The target is a Pseudomonas protein containing a lysozyme inhibitor LprI N-terminal domain. Its site is a largely helical surface on which exposed aliphatic side chains lie among charged and amide groups.

Target sequence: MKRHAYALAIAAALSCGNSAFAMDQDALLFEQATMNAFKSCANKAVIAGTRIGDTGRFSDTDSCVAQALAQIEPVYQKALTSLQNNGTARRCLQTYYSNWLALIKSLPELQSKPPSSVLLTANGGERRLNQYWQFVVSAR

The starting design is a 65-residue minibinder: SSWADGMTDKEKIRNIMAYAPLIAELEKRKKENEKKGDDSEKAKEENEALDELIEIVKELLAALD

Computed backbone of the complex, before any changes:
Amino acid sequence: MKRHAYALAIAAALSCGNSAFAMDQDALLFEQATMNAFKSCANKAVIAGTRIGDTGRFSDTDSCVAQALAQIEPVYQKALTSLQNNGTARRCLQTYYSNWLALIKSLPELQSKPPSSVLLTANGGERRLNQYWQFVVSAR
Amino acid sequence: SSWADGMTDKEKIRNIMAYAPLIAELEKRKKENEKKGDDSEKAKEENEALDELIEIVKELLAALD
């Protein structure tokens, strides 16, 4: 019973650093949608590297990225609105989104590299996105 | 290398869900190349790249246990 009260007190006292705060569903959907889209498009970029000599081998990645950009924009706006009463969280969300945009837009160029290099780069990008997401979760 | 160190259960599940269909697609492409019977140097290079990548992805999956 008191653990929820302590979480609220901890969140208030640690507004600059720690999590334990329940997220709005729109923000949780945004995180899930951005991470799933990045992993899906990154997988297509890895696969493109195995299709040596195939004309059009890059089209799946390019289409995936274009589709993700269009689909995520309205989800981002809903997440941003859901945080309207928490200016720090909104700023952290904007930083996360900016980094997600940079990462997913890098995939069309990255896919011409060896597939193991694509895989490792995508894994690093995902770990960095998770770090930025922790700032959103921790924001007060 | 401990690329999985510090991952939450949510992150681990996300990566398992991403890597399983990746392995399936790589295996499918290998079978398609084998079915063609193409013995060209390029086809051999493609199959070697597929084998190496499948091994790497399986190792990444194993690290998530």

The binder has an N-terminal loop and two helices. The loop meets target Arg127. The first helix runs from a polar region around target Glu31, Lys39 and Glu126 toward target Ile47, while the second lies against target Thr50, Pro115 and Leu119. Below, residues belong to the binder unless assigned to the target, and each variant is compared with the reference, the best design at that point. All structures and outcomes are computed predictions, untested by experiment.

## Variant 1: p.Leu22Lys and p.Arg29His

For the binder carrying p.Leu22Lys and p.Arg29His, predicted association is strongly disfavored relative to the starting design. In the first helix, Leu22 rests on target Asn43 and Ile47, and Arg29 on target Ile47 and Arg51. Lys22 finds no lasting partner, His29 only grazes target Ile47, and the binder docks differently. Uncovering this isoleucine is a plausible cost, though the two effects cannot be separated.

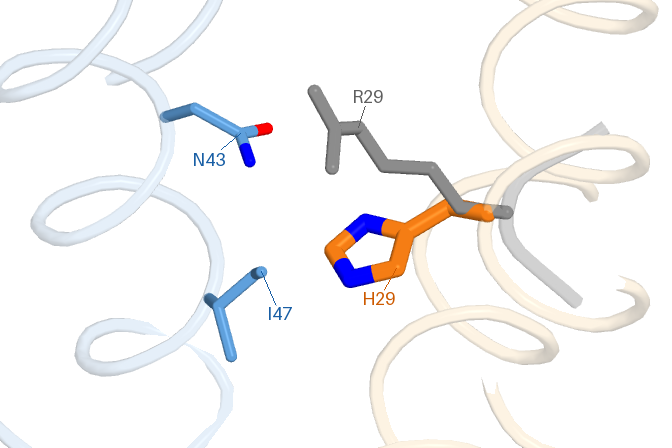
The p.Arg29His replacement near target Asn43 and Ile47, with the old binder laid onto the new pose, the old side chain gray, the new one orange and target residues blue. Only one of the repeated predictions is pictured each time, with dashes for its possible hydrogen bonds; some don't hold up in repeat predictions, and the text doesn't count them.

## Variant 2: p.Ala18Ser

In the model, p.Ala18Ser renders the binder stickier toward the target, and this variant becomes the reference. Ala18, in the first helix, lies against target Lys39 and makes a backbone hydrogen bond with target Asn43. Serine keeps both interactions and adds a hydrogen bond to that asparagine. Its hydroxyl probably helps by supplying a polar partner with little extra bulk.

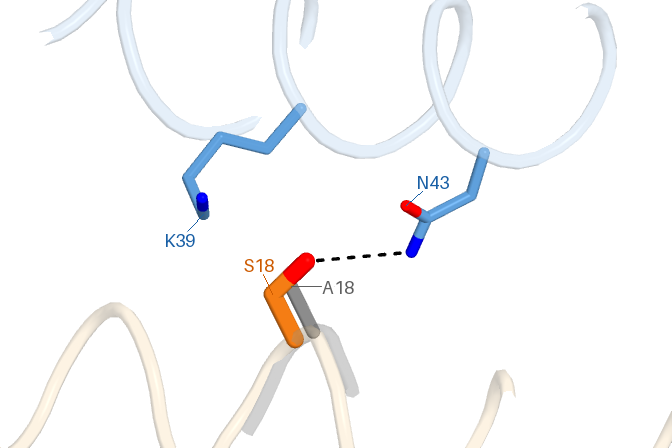
The p.Ala18Ser replacement beside target Lys39 and Asn43.

## Variant 3: p.Glu11Ala and p.Leu60Val

For p.Glu11Ala with p.Leu60Val, predicted binding is much lower. Glu11, in the first helix, forms a salt bridge with target Arg127 and a hydrogen bond with target Asn130; alanine can make neither. In the second helix, Val60 keeps leucine's contact with target Leu119 and adds target Ser116 and Leu120, but the binder shifts, and Met7 and Leu50 lose their packing. The new contacts apparently fail to offset these losses.

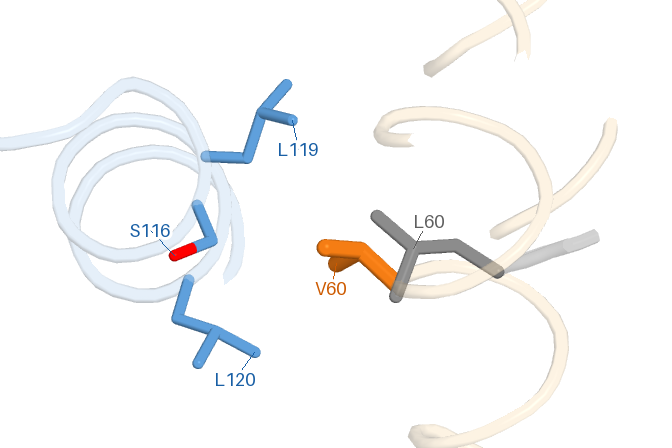
The p.Leu60Val replacement near target Ser116, Leu119 and Leu120, with the old binder superimposed on the new pose.

## Variant 4: p.Leu22Lys and p.Leu26Val

The expected effect of p.Leu22Lys with p.Leu26Val is much weaker binding. In the reference, Leu22 covers target Asn43 and Ile47, while Leu26, a turn along, merely brushes target Ile47 and Thr50. The variant cannot be placed reliably, so its contacts are unknown. Both variants with Lys22 fare badly, suggesting that a charge suits this patch poorly, although neither isolates it.

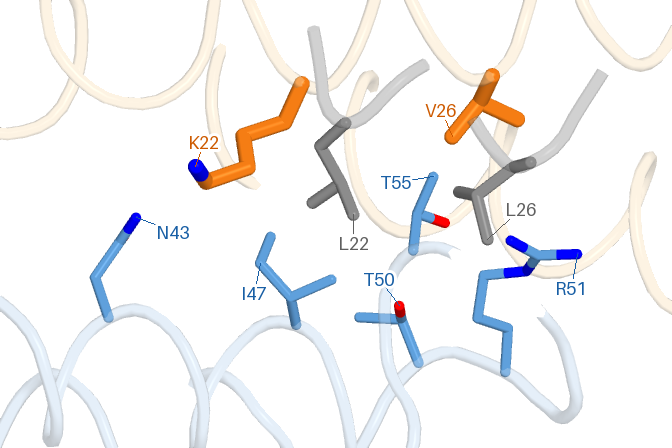
The p.Leu22Lys and p.Leu26Val replacements with target Asn43, Ile47 and Thr50.

## Variant 5: p.Glu11Gln and p.Leu53Ala

With p.Glu11Gln and p.Leu53Ala, computed association is favored over the reference, and both are carried forward. Gln11 gives up the salt bridge to target Arg127 but still hydrogen-bonds to target Asn130, so the charge is dispensable in this setting. In the second helix, Ala53 retains leucine's contact with target Pro115 and releases target Val46.

Leu22 now reaches that valine, Ala49 meets target Thr50 and Ile56 meets target Ser116, while Met7 and Leu60 lose packing. The smaller residue at position 53 may let the helices settle differently, but the gain belongs to the pair.

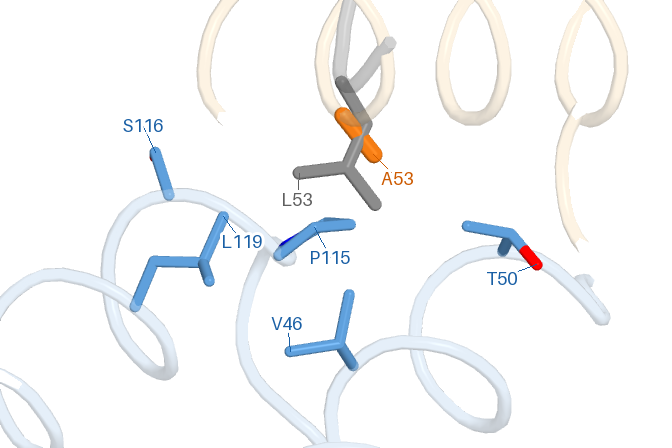
The p.Leu53Ala replacement among target Val46, Pro115 and Leu119.

## Variant 6: p.Asn15Ser and p.Ala49Leu

Together, p.Asn15Ser and p.Ala49Leu are predicted to make the binder stickier, and both enter the reference. In the first helix, Asn15 hydrogen-bonds to target Lys39 and Glu126; serine keeps only the glutamate, and Tyr19 now lies against the lysine. In the second helix, Ala49 touches target Thr50, whereas leucine extends to target Ile52 and Pro115. Burying these nonpolar surfaces may outweigh the losses, which include the hydrogen bond gained earlier by Ser18, though either replacement could contribute.

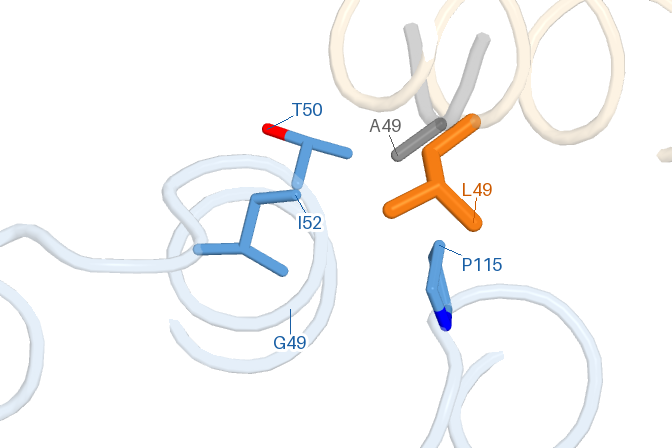
The p.Ala49Leu replacement near target Thr50, Ile52 and Pro115.

## Variant 7: p.Tyr19His and p.Ala53Asp

For p.Tyr19His with p.Ala53Asp, modelled binding is far lower, and no dependable arrangement of the complex emerges. Tyr19, in the first helix, hydrogen-bonds to target Lys39 and Asn123, while Ala53 lightly touches target Pro115 and Leu119. Histidine lacks tyrosine's reach, and aspartate would bring charge into nonpolar surroundings. Either could be responsible.

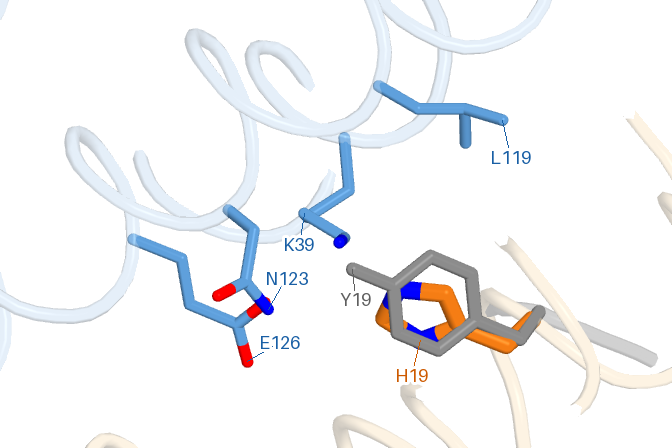
The p.Tyr19His replacement near target Lys39, Asn123 and Glu126, with the variant laid onto the earlier pose.

## Variant 8: p.Met7Phe and p.Arg29Leu

The predicted effect of p.Met7Phe with p.Arg29Leu is that binding gets neither stronger nor weaker, so the reference stands. In the loop, Met7 skims target Glu126 and Asn130, whereas phenylalanine rests on both and on target Arg127. Leu29 removes a positive charge beside target Arg51, which gains a salt bridge with Glu46. However, position 29 loses target Ile47 and Leu49 loses target Ile52, so gains and losses may cancel.

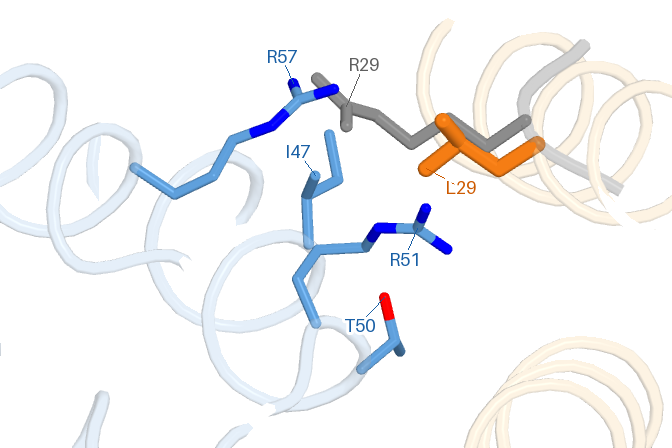
The p.Arg29Leu replacement near target Ile47 and Arg51.

## Variant 9: p.Ser2Asp

For the binder carrying p.Ser2Asp, predicted association is on par with the reference, which is retained. Neither residue at this loop position engages the target consistently, which probably explains the indifference. A contact between Lys42 and target Ile52 disappears without evident cost.

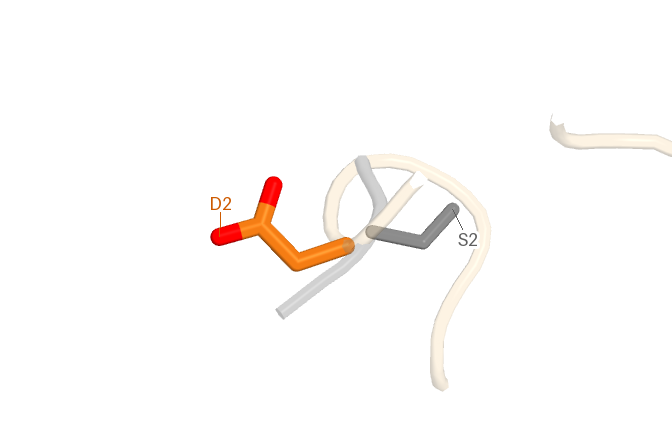
The p.Ser2Asp replacement, with no target residue close enough to draw.

## Variant 10: p.Trp3Phe and p.Leu60Phe

In the model, p.Trp3Phe and p.Leu60Phe leave the binder no more or less sticky, and neither is kept. Phe3 sits on target Asn123 as tryptophan does. Phe60 adds target Leu119 and Leu120 to leucine's contact with target Asn123, and Arg14 gains a hydrogen bond to target Asn130. The contacts do not explain why these additions bring no benefit.

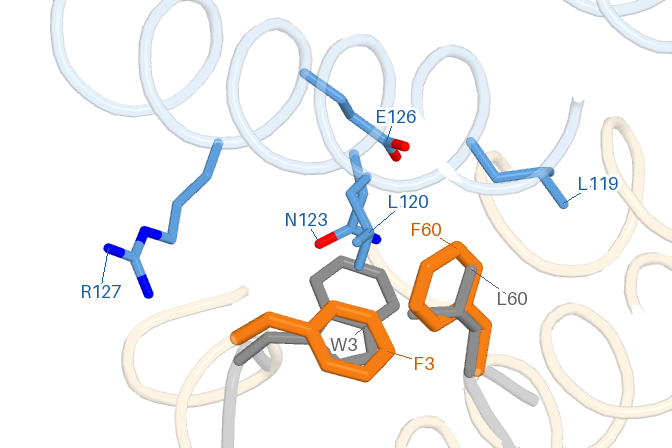
The p.Trp3Phe and p.Leu60Phe replacements around target Leu119, Leu120 and Asn123.

## Variant 11: p.Trp3Tyr and p.Met7Phe

For p.Trp3Tyr with p.Met7Phe, computed binding is higher, and both join the reference. Tyr3 preserves the packing on target Asn123, adds a backbone hydrogen bond to it and reaches target Leu120. Phe7 replaces methionine's glancing contact by lying across target Glu126 and Arg127. Arg14 gains a hydrogen bond to target Asn130, while Tyr19 loses its bond to target Asn123.

The rings plausibly seat the loop against the target helix. Since Phe7 brings no net gain alongside Leu29, the benefit may depend on Tyr3 or on the combination.

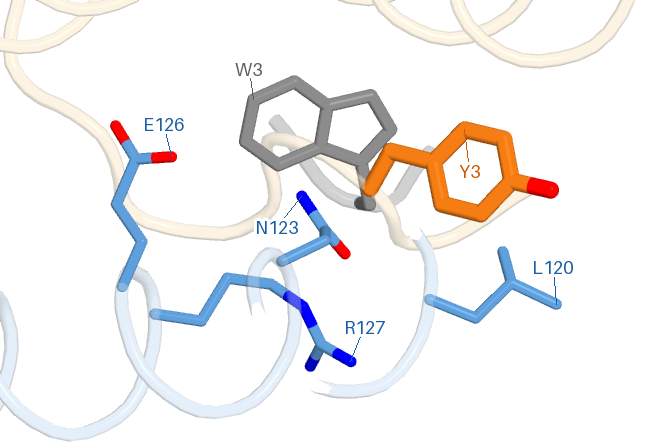
The p.Trp3Tyr replacement beside target Leu120 and Asn123.

## Variant 12: p.Tyr19Asn and p.Glu46Arg

The expected effect of p.Tyr19Asn with p.Glu46Arg is far weaker binding. Tyr19 both leans on and hydrogen-bonds to target Lys39, which the shorter asparagine hardly reaches. In the second helix, Arg46 touches target Ile52 just as glutamate does. Tyr3 also loses its newly gained contacts. The pattern points toward position 19, though the charge reversal may contribute.

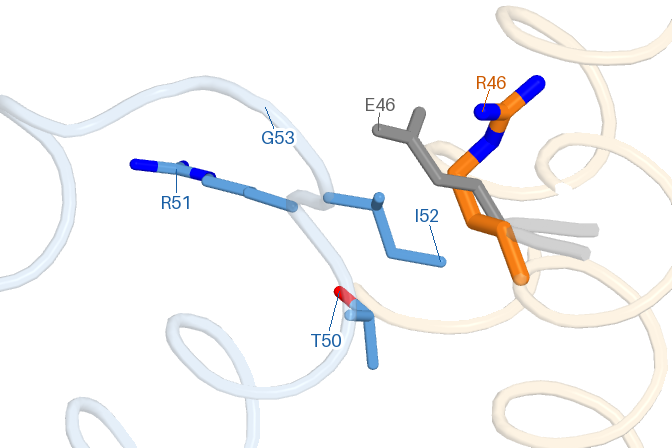
The p.Glu46Arg replacement near target Arg51 and Ile52.

## Variant 13: p.Lys35Glu and p.Ile56Val

With p.Lys35Glu and p.Ile56Val, modelled association matches that of the reference, and neither is adopted. Position 35, in the first helix, has no stable target partner with either charge. Val56 keeps isoleucine's contacts with target Ser116 and Leu119 and adds target Leu120, suggesting that either branched side chain serves here.

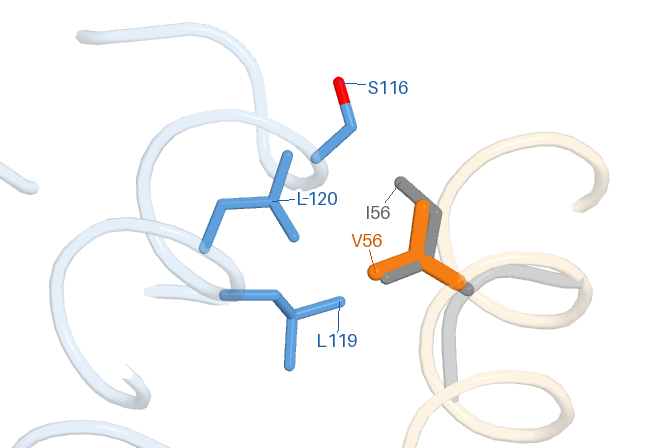
The p.Ile56Val replacement against target Ser116, Leu119 and Leu120.

## Variant 14: p.Tyr19Asn

Alone, p.Tyr19Asn is predicted to render the binder far less sticky. The ring and hydroxyl that engage target Lys39 are gone, and the variant's placement is too uncertain to assign contacts. This replacement is therefore sufficient for a large loss without Arg46. Together with the histidine result, it suggests that hydrogen-bonding ability is not enough without tyrosine's length and packing surface.

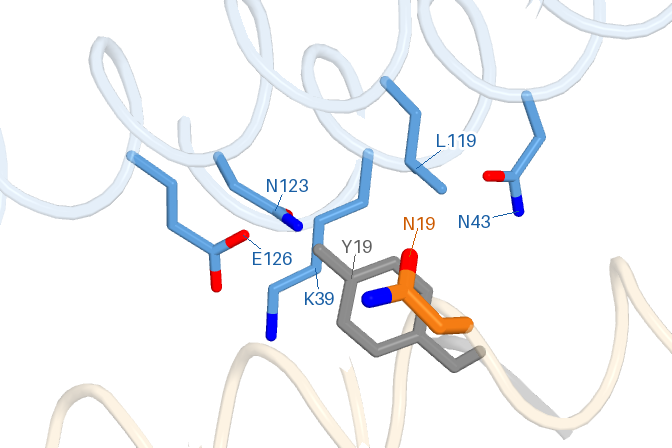
The p.Tyr19Asn replacement with target Lys39, Asn43 and Asn123.

## Variant 15: p.Leu49Ile and p.Val57Met

For p.Leu49Ile with p.Val57Met, predicted binding is much lower. Leu49 spans target Thr50, Ile52 and Pro115, but isoleucine holds only the proline. Farther along the second helix, Met57 touches target Leu119 as valine does. Arg29 trades packing on target Ile47 for hydrogen bonds to target Thr50, and Arg14 loses its bond to target Asn130. Branching nearer the backbone may fit position 49 poorly, although methionine's role cannot be excluded.

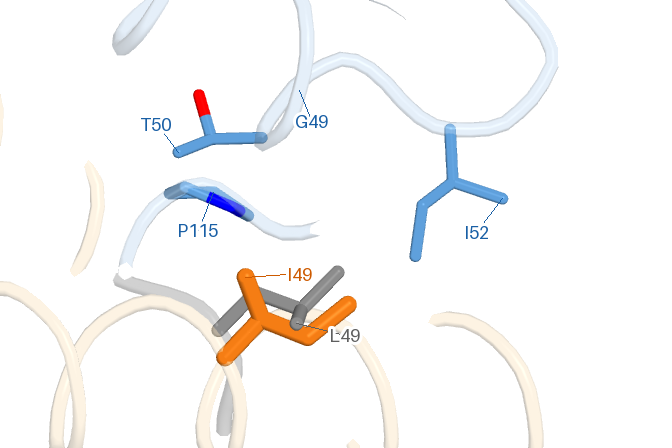
The p.Leu49Ile replacement among target Thr50, Ile52 and Pro115.

## Variant 16: p.Glu55Ala and p.Ile56Val

With p.Glu55Ala and p.Ile56Val, binding is expected to get neither stronger nor weaker, and the reference is unchanged. Position 55, in the second helix, makes no sustained contact before or after. Val56 again adds target Leu120, while Lys42 leaves target Ile52 and Gly53. Both replacements appear tolerated.

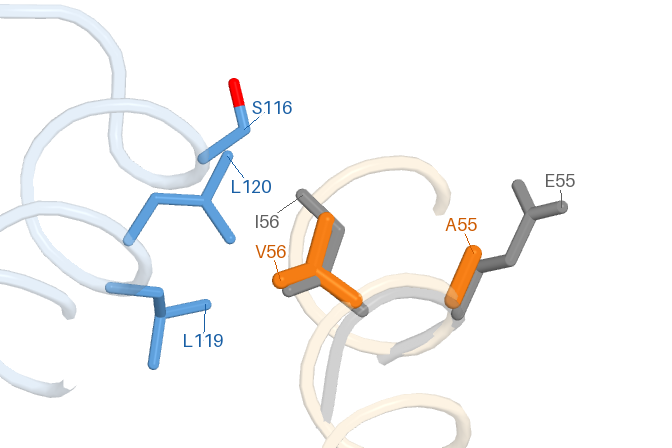
The p.Ile56Val and p.Glu55Ala replacements with target Ser116, Leu119 and Leu120.

## The resulting interface

The best design is variant 11, predicted to bind far better than the start, with a confidently modelled interface. It carries p.Trp3Tyr, p.Met7Phe, p.Glu11Gln, p.Asn15Ser, p.Ala18Ser, p.Ala49Leu and p.Leu53Ala.

Final sequence: SSYADGFTDKQKIRSIMSYAPLIAELEKRKKENEKKGDDSEKAKEENELLDEAIEIVKELLAALD

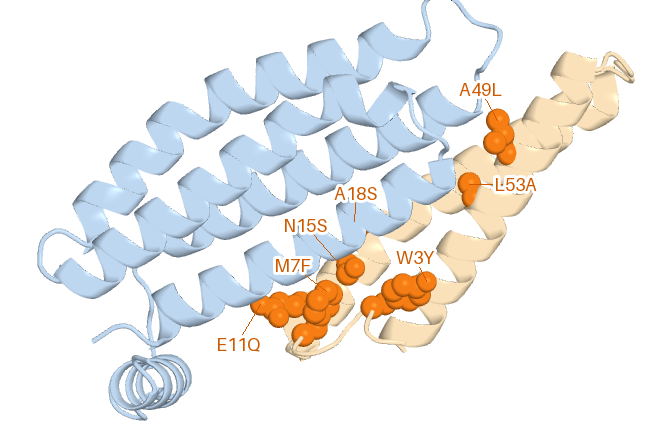
The final complex, with the target pale blue, the binder pale orange and side chains that differ from the start as orange spheres.

Around target Lys39 and Asn43, the predictions favor tyrosine at binder position 19 and serine at 18, the preferences supported by single replacements. Nearby, the favored design offers polar partners: Gln11 for target Asn130, Arg14 for target Glu31 and Ser15 for target Glu126.

Paired replacements suggest leucine at 22 against target Val46 and Ile47, leucine at 49 between target Ile52 and Pro115, a small uncharged residue at 53, and tyrosine and phenylalanine at loop positions 3 and 7. Position 56 accepts isoleucine or valine beside target Leu119, and positions 2, 35 and 55 appear indifferent to the changes tried.

The predictions disfavor shortening Tyr19 and, less directly, lysine at 22, aspartate at 53, alanine at 11 and isoleucine at 49. Overall, they favor closely fitted aliphatic side chains on the target's nonpolar patches, with aromatic rings and hydrogen-bonding groups along its polar side chains.